# A minibinder for Ralstonia gluconokinase

The starting design is a 68-residue, three-helix minibinder that has no reliably predicted position on its target, gluconokinase from Ralstonia. All structures and effects on binding described here come from computation, not from laboratory measurement.

Target sequence: MQIHKVMVMGVAGCGKSTLAARLATALDAEWIEADDHTIDAGTALAAAPGNAVLACPALKRSDREQLRTAVPQLRIVYVDITLSDAIARGSARGRHLFAPSRVLSQFAILETPAGEPGVLQIPADQPVDTQVRQVLRWITEDTTRQDNDATQSEPV

Starting design: QSPRELLKENPELFIRRVLRVLISSLRNLLERRERGEDPEKIKAYIRIVKEVIEEVAEMLEEYIRENQ

A model of the two together, with the target as the first chain:
């Protein structure tokens, strides 16, 4: 049985908590929320006895490296959203949680995870069901190598 | 970290990252227009980008004033 440790990352307004909750249901996983305390989040993710899904901004590469140290098998889902879409989502809901300066600061801090190991980048503007299917397919697509490892051997 | 804190700590890094975000956003809007997205939606997004530019300008004025 393969245990999955997944982080959903991105800026405020990208939908990471919604996707993480849906992935946790799909994987029968513990759902963990963290703001920016990546050492504590990595410890919680590593300590979970089964599948676990973490929602965390994880905007800096150094934060992601700390998480990878704690959880070497970590799978990272980066939910990609533009600045204008992130701000528009806050405004369209009639909520004022995300002033433009606050959203801008997260984009200014963001070091996109392009080229990092174990990263799936998905668009924020896809329906969440589509996002879930993409993540699940990605996790299971790596099973060709893991199928050989996880399959009981048949010598003949 | 707030945008004002980043500006204080490293003004050049702040400016570079803001410009990168703005350029990326404007490129995305041009691509969406070429794909045939609703022009009224594109106009609304351009207005959002303008508001961000205005807010950045205000932060820079404040920074300059604080460092006189």
């Amino acid at each position: 049985m393969q245990i999955h440790k997944v982080m959903v990352m991105g800026v405020a307004g990208c939908g990471k908590s919604t996707l993480a909750a849906r992935l946790a249901t799909a994987l029968d996983a513990e759902w963990i929320e963290a703001d920016d305390h990546t050492i504590d989040a990595g410890t919680a993710l590593a300590a979970a006895p089964g599948n676990a899904v973490l929602a965390c901004p994880a905007l800096k590469r150094s934060d992601r490296e700390q998480l990878r140290t704690a959880v070497p098998q970590l799978r990272i889902v980066y939910v990609d959203i533009t600045l204008s879409d992130a701000i528009a989502r806050g405004s369209a809901r009639g909520r004022h949680l995300f002033a433009p300066s606050r959203v801008l600061s997260q984009f200014a801090i963001l070091e996109t995870p392009a080229g990092e190991p174990g990263v799936l980048q998905i668009p924020a503007d896809q329906p969440v069901d589509t996002q879930v299917r993409q993540v699940l397919r990605w996790i299971t697509e790596d099973t060709t190598r893991q199928d050989n490892d996880a399959t009981q051997s048949e010598p003949v | 970290q707030s945008p004002r804190e980043l500006l204080k700590e490293n003004p050049e890094l702040f400016i570079r990252r803001v410009l990168r975000v703005l350029i990326s956003s404007l490129r995305n809007l041009l691509e969406r227009r070429e794909r045939g997205e609703d022009p009224e939606k594109i106009k609304a997004y351009i207005r959002i980008v303008k508001e961000v530019i205005e807010e950045v300008a205000e932060m820079l004025e404040e920074y300059i004033r604080e460092n006189q």

Each variant makes one change to the current lead, which is the best design so far and at first the starting design.

## The binder's second helix and chain ends

With the starting design as the baseline, Arg17Thr lowers predicted affinity and is not kept. A long, positive side chain on helix 2 becomes a short, branched one that is less suited to a helix. Neither design docks reliably, so the loss cannot be traced to a contact.

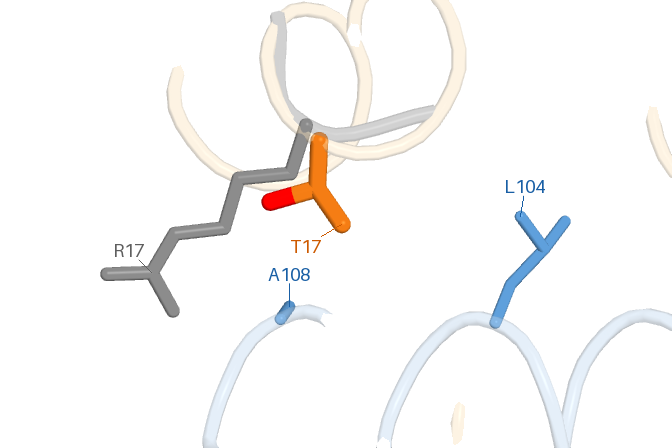
Arg17Thr with target Leu104 and Ala108, showing the old side chain in gray, the new one in orange and target residues in blue. Only one of the repeated predictions is pictured each time, with dashes for its possible hydrogen bonds; the text follows the consensus of the predictions, so the two can differ.

Arg20Tyr is modelled as probably looser than the current lead and is set aside. It trades a positive charge on helix 2 for an aromatic ring, but placement is uncertain before and after, which leaves the cause open.

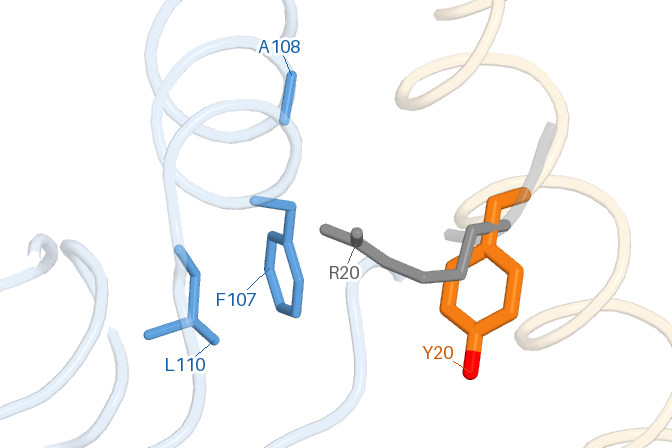
Arg20Tyr with target Phe107, Ala108 and Leu110.

Predicted affinity after Leu29Phe is reduced, so leucine stays. This helix 2 position remains hydrophobic and gains bulk. Again, neither version has dependable contacts to explain the result.

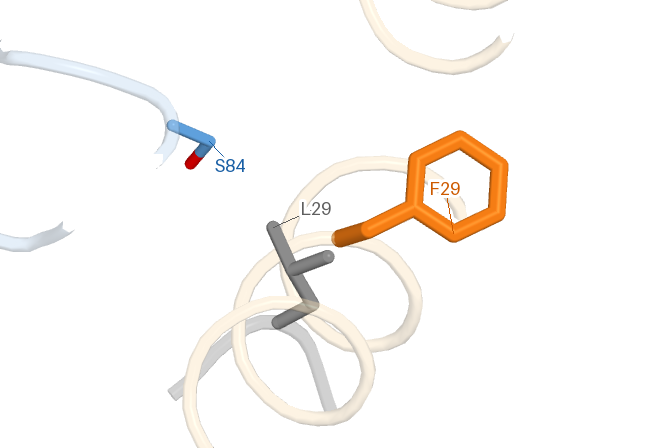
Leu29Phe with target Ser84.

Arg65Glu is expected to leave affinity about the same and is not adopted. It reverses a charge near the end of helix 3. The arginine's contacts are uncertain, and the glutamate makes no consistent contact with the target.

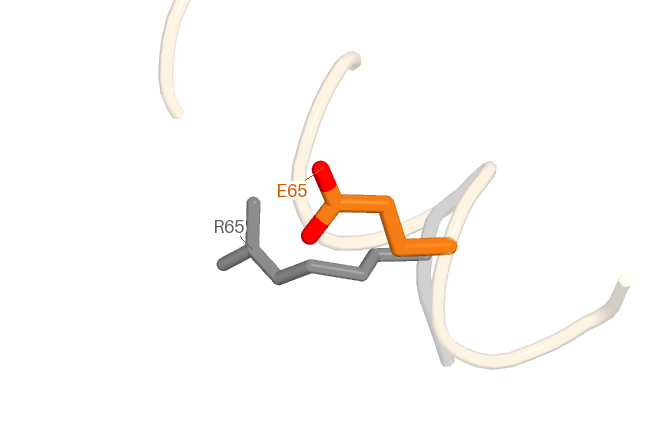
Arg65Glu, with no target residue close enough to draw.

Against the current lead, Gln1Val keeps predicted affinity near baseline. Making the loop residue at the binder's N-terminus hydrophobic leaves the docking unresolved, and the starting design remains the lead.

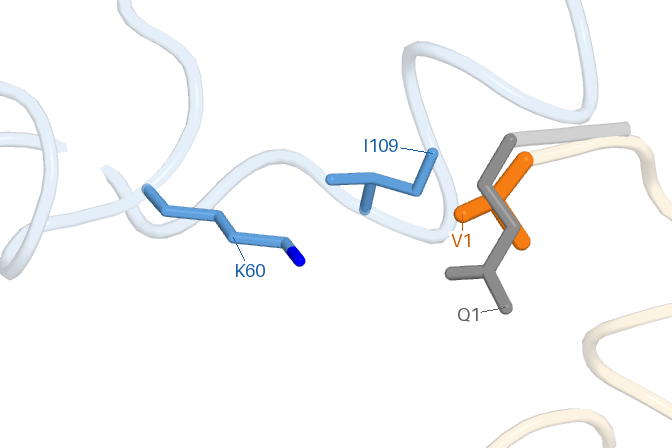
Gln1Val with target Lys60 and Ile109.

Leu13Arg is modelled as probably tighter, and this variant becomes the current lead. The binder now takes a defined position, yet Arg13, on helix 2, has no lasting contact with the target. Replacing a hydrophobic side chain with a charged one may discourage competing arrangements, but the contacts do not explain the gain.

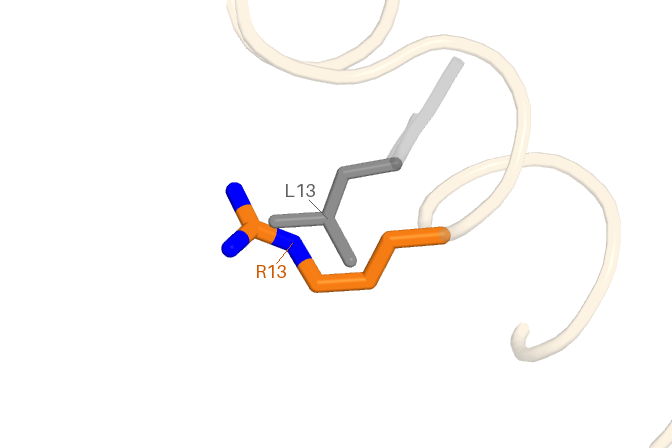
Leu13Arg, with no target residue close enough to draw.

## The target helices around Ser84 and Ala108

Predicted affinity after Ile48Glu is sharply reduced, and the change is dropped. Ile48, on binder helix 3, rests against target Ser84, Ile87 and Ala88, whereas the glutamate variant has no settled position. The likely cause is the cost of burying a charge against a mostly nonpolar patch.

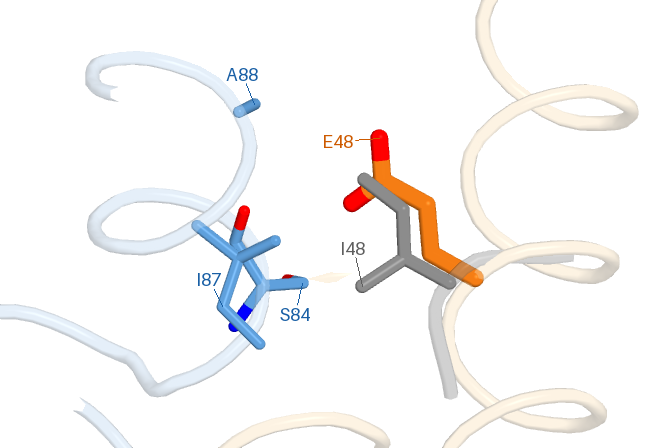
Ile48Glu, overlaid on the earlier design's pose, with target Ser84, Ile87 and Ala88.

Arg17Leu is expected to lower affinity greatly, so arginine stays. In the current lead, binder Arg17 lies against target Ala108, hydrogen-bonds to the backbone of Ala108 and Ile109, and forms a salt bridge with Glu111. With leucine, reliable docking disappears. Both leucine and the earlier threonine lack arginine's reach and charged tip, which suggests that these features matter here.

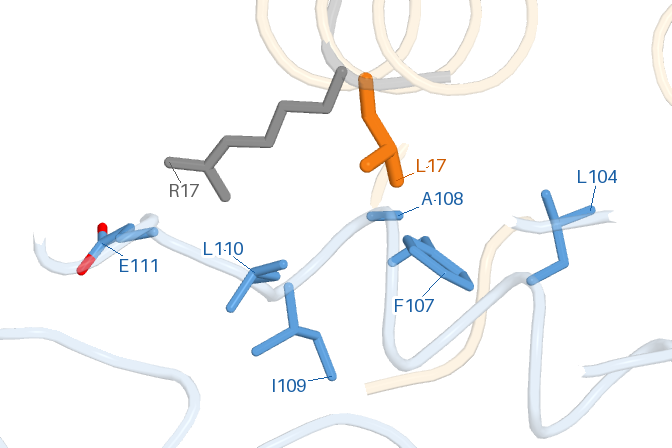
Arg17Leu, overlaid on the earlier design's pose, with target Leu104, Phe107, Ala108, Ile109, Leu110 and Glu111.

Relative to the current lead, Arg32Leu lowers predicted affinity by a wide margin and is discarded. Arg32, on binder helix 2, forms a salt bridge with target Asp85. Leucine cannot pair with that charge, which may be why the variant's placement becomes uncertain.

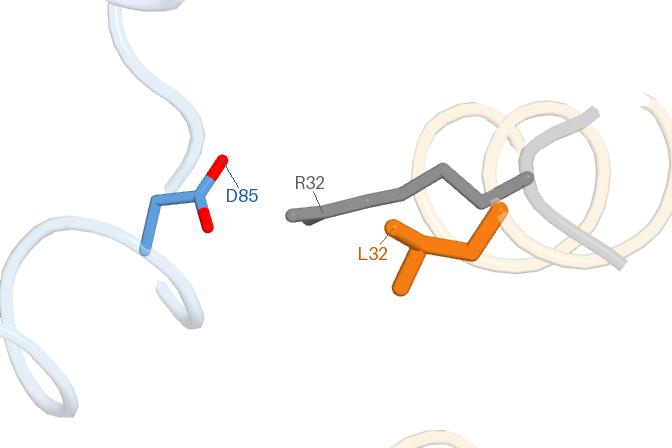
Arg32Leu, overlaid on the earlier design's pose, with target Asp85.

Val18Tyr is modelled as probably far looser than the current lead and is not kept. Val18, on binder helix 2, makes a hydrophobic contact with target Leu104, while the tyrosine variant finds no clear fit. A large ring with a polar tip plausibly crowds a space suited to valine.

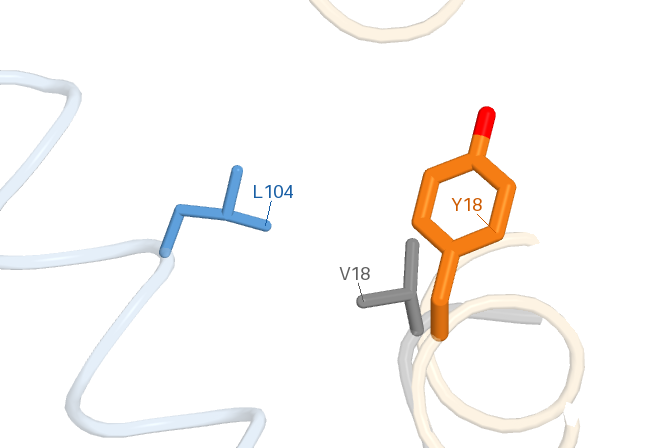
Val18Tyr, overlaid on the earlier design's pose, with target Leu104.

## The target patch from Thr82 to Ala88

Predicted affinity after Ser25Asp is greatly improved, and the change joins Leu13Arg in the current lead. Ser25, on binder helix 2, hydrogen-bonds to the backbone of target Leu83 and Ser84. Aspartate bonds to both the backbone and the side chain of Ser84 and sits against Thr82 and Ser84. A target helix begins here, and the exposed backbone NH groups at a helix start generally suit a negative charge, so the aspartate probably acts as a cap.

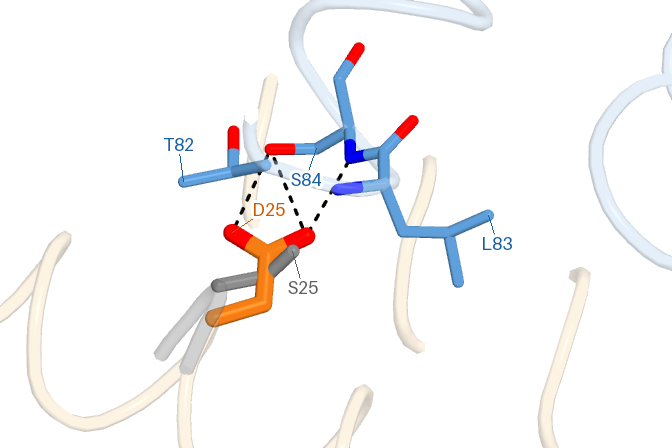
Ser25Asp with target Thr82, Leu83 and Ser84.

Tyr45Arg is expected to raise affinity and is also carried forward. Tyr45, on binder helix 3, touches target Ser84 and Asp85 and hydrogen-bonds to Asp85. Arginine lies along Ser84 and Ala88 and forms a salt bridge with Asp85. Giving that acidic residue a charged partner in place of a neutral one is the likely benefit.

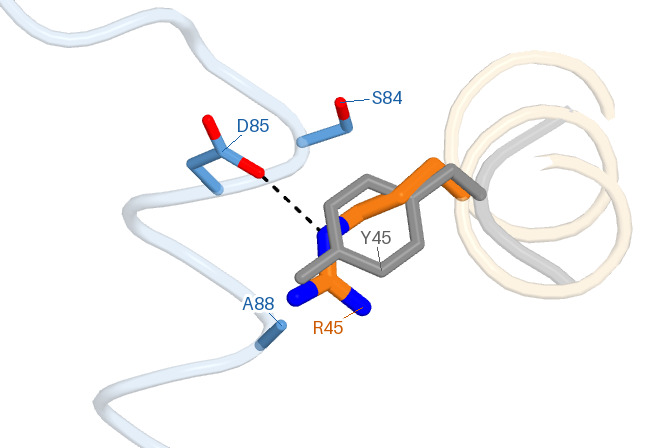
Tyr45Arg with target Ser84, Asp85 and Ala88.

Compared with the current lead, Val49Thr keeps predicted affinity near baseline and is not adopted. Valine and threonine are similar in size, and from this helix 3 position each only grazes target Ser84. Elsewhere, binder Asp25 gains a hydrogen bond to target Thr82 and a contact with Leu83, without a clear overall benefit.

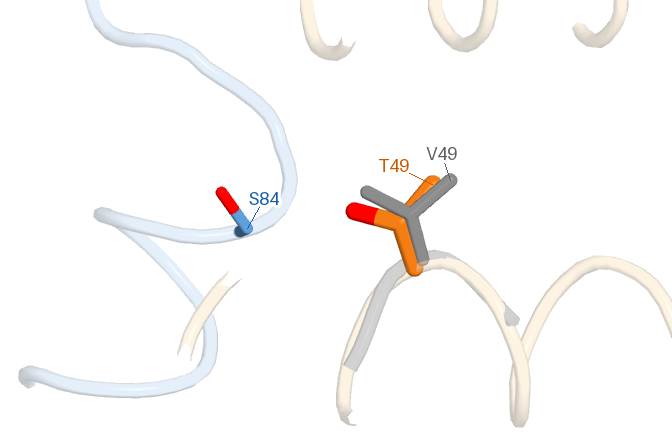
Val49Thr with target Ser84.

Asp25Pro is modelled as probably much looser than the current lead, so aspartate stays. Binder Asp25 touches target Ser84 and hydrogen-bonds to its backbone and side chain, whereas the proline variant cannot be placed reliably. Proline's side chain cannot make those bonds and tends to disrupt a helix, and either effect could contribute.

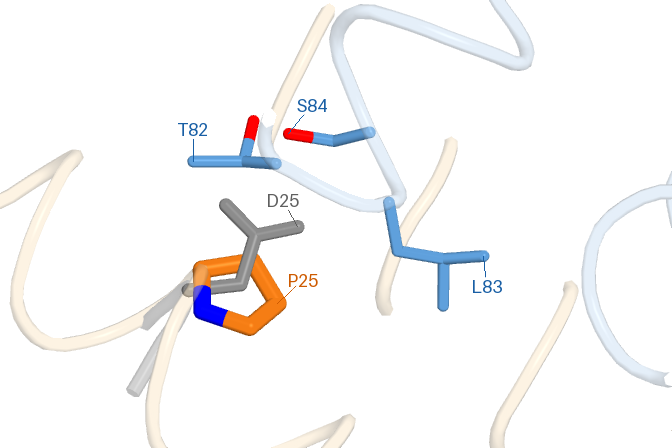
Asp25Pro with target Thr82, Leu83 and Ser84.

## The edges of the interface

Predicted affinity after Ser2Thr is essentially unchanged, and serine is retained. Both side chains just brush target Ser105 from the binder's N-terminal loop, so the extra methyl group appears to have little to engage.

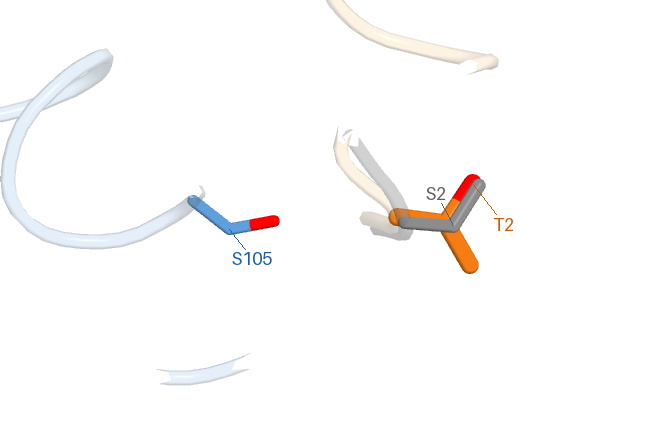
Ser2Thr with target Ser105.

Arg32Lys is expected to leave affinity roughly intact, and the lead keeps arginine. The salt bridge from this helix 2 position moves from target Asp85 to target Asp125. Alongside the large predicted loss with leucine, this suggests that positive charge matters more here than the identity of its acidic partner.

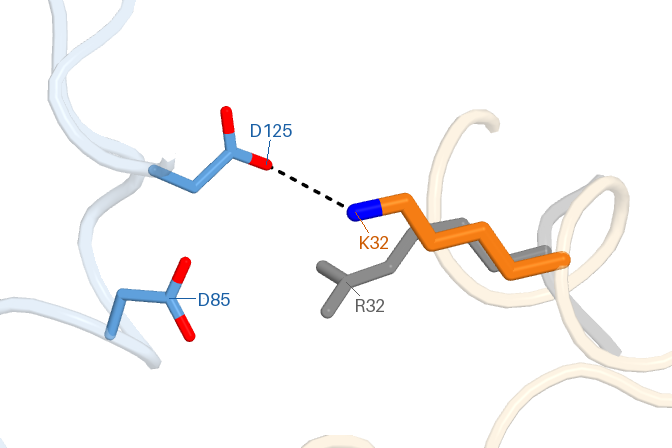
Arg32Lys with target Asp85 and Asp125.

## The whole interface

The best design overall carries Leu13Arg, Ser25Asp and Tyr45Arg. It is predicted to bind far better than the starting design, and its interface is modelled with confidence.

Final design: QSPRELLKENPERFIRRVLRVLISDLRNLLERRERGEDPEKIKARIRIVKEVIEEVAEMLEEYIRENQ

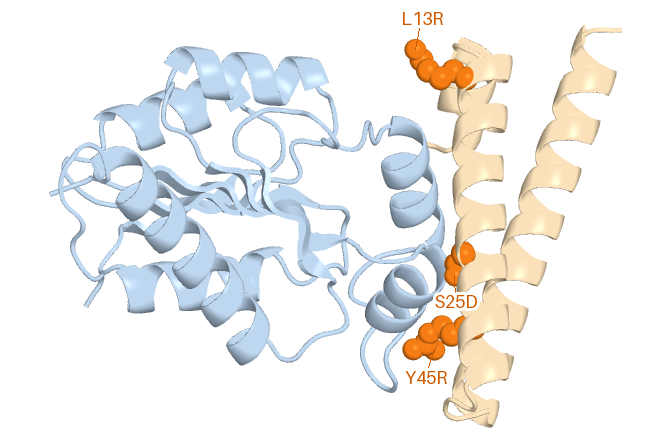
The final complex, with the target in pale blue, the binder in pale orange and the side chains from Leu13Arg, Ser25Asp and Tyr45Arg as orange spheres.

The predictions favor a binder with a nonpolar center and polar anchors around it. Binder Val18, Val21, Leu22 and Val52 cover target Leu83, Leu104 and Phe107, while binder Ile48 meets target Ser84, Ile87 and Ala88. Binder Pro3, Leu6 and Phe14 extend the packing along the target helix from Ser101 to Ile109. Of these positions, only 18 and 48 are probed by variants, which point to a compact hydrophobic side chain at 18 and a nonpolar one at 48.

For the anchors, the predictions favor arginine at binder position 17, reaching target Glu111 and the nearby backbone, and aspartate at 25, bonding to target Ser84 near the start of its helix. They also favor arginine at 45, facing target Asp85, and either arginine or lysine at 32, facing target Asp85 or Asp125. Arginine is preferred to leucine at 13 and to tyrosine at 20, and leucine to phenylalanine at 29, although no contact explains these preferences.

The changes tried at binder positions 1, 2, 49 and 65 make little predicted difference. What the predictions most strongly disfavor is a negative charge at 48, a bulky ring at 18, proline at 25, or a hydrophobic replacement for the positive side chain at 17 or 32.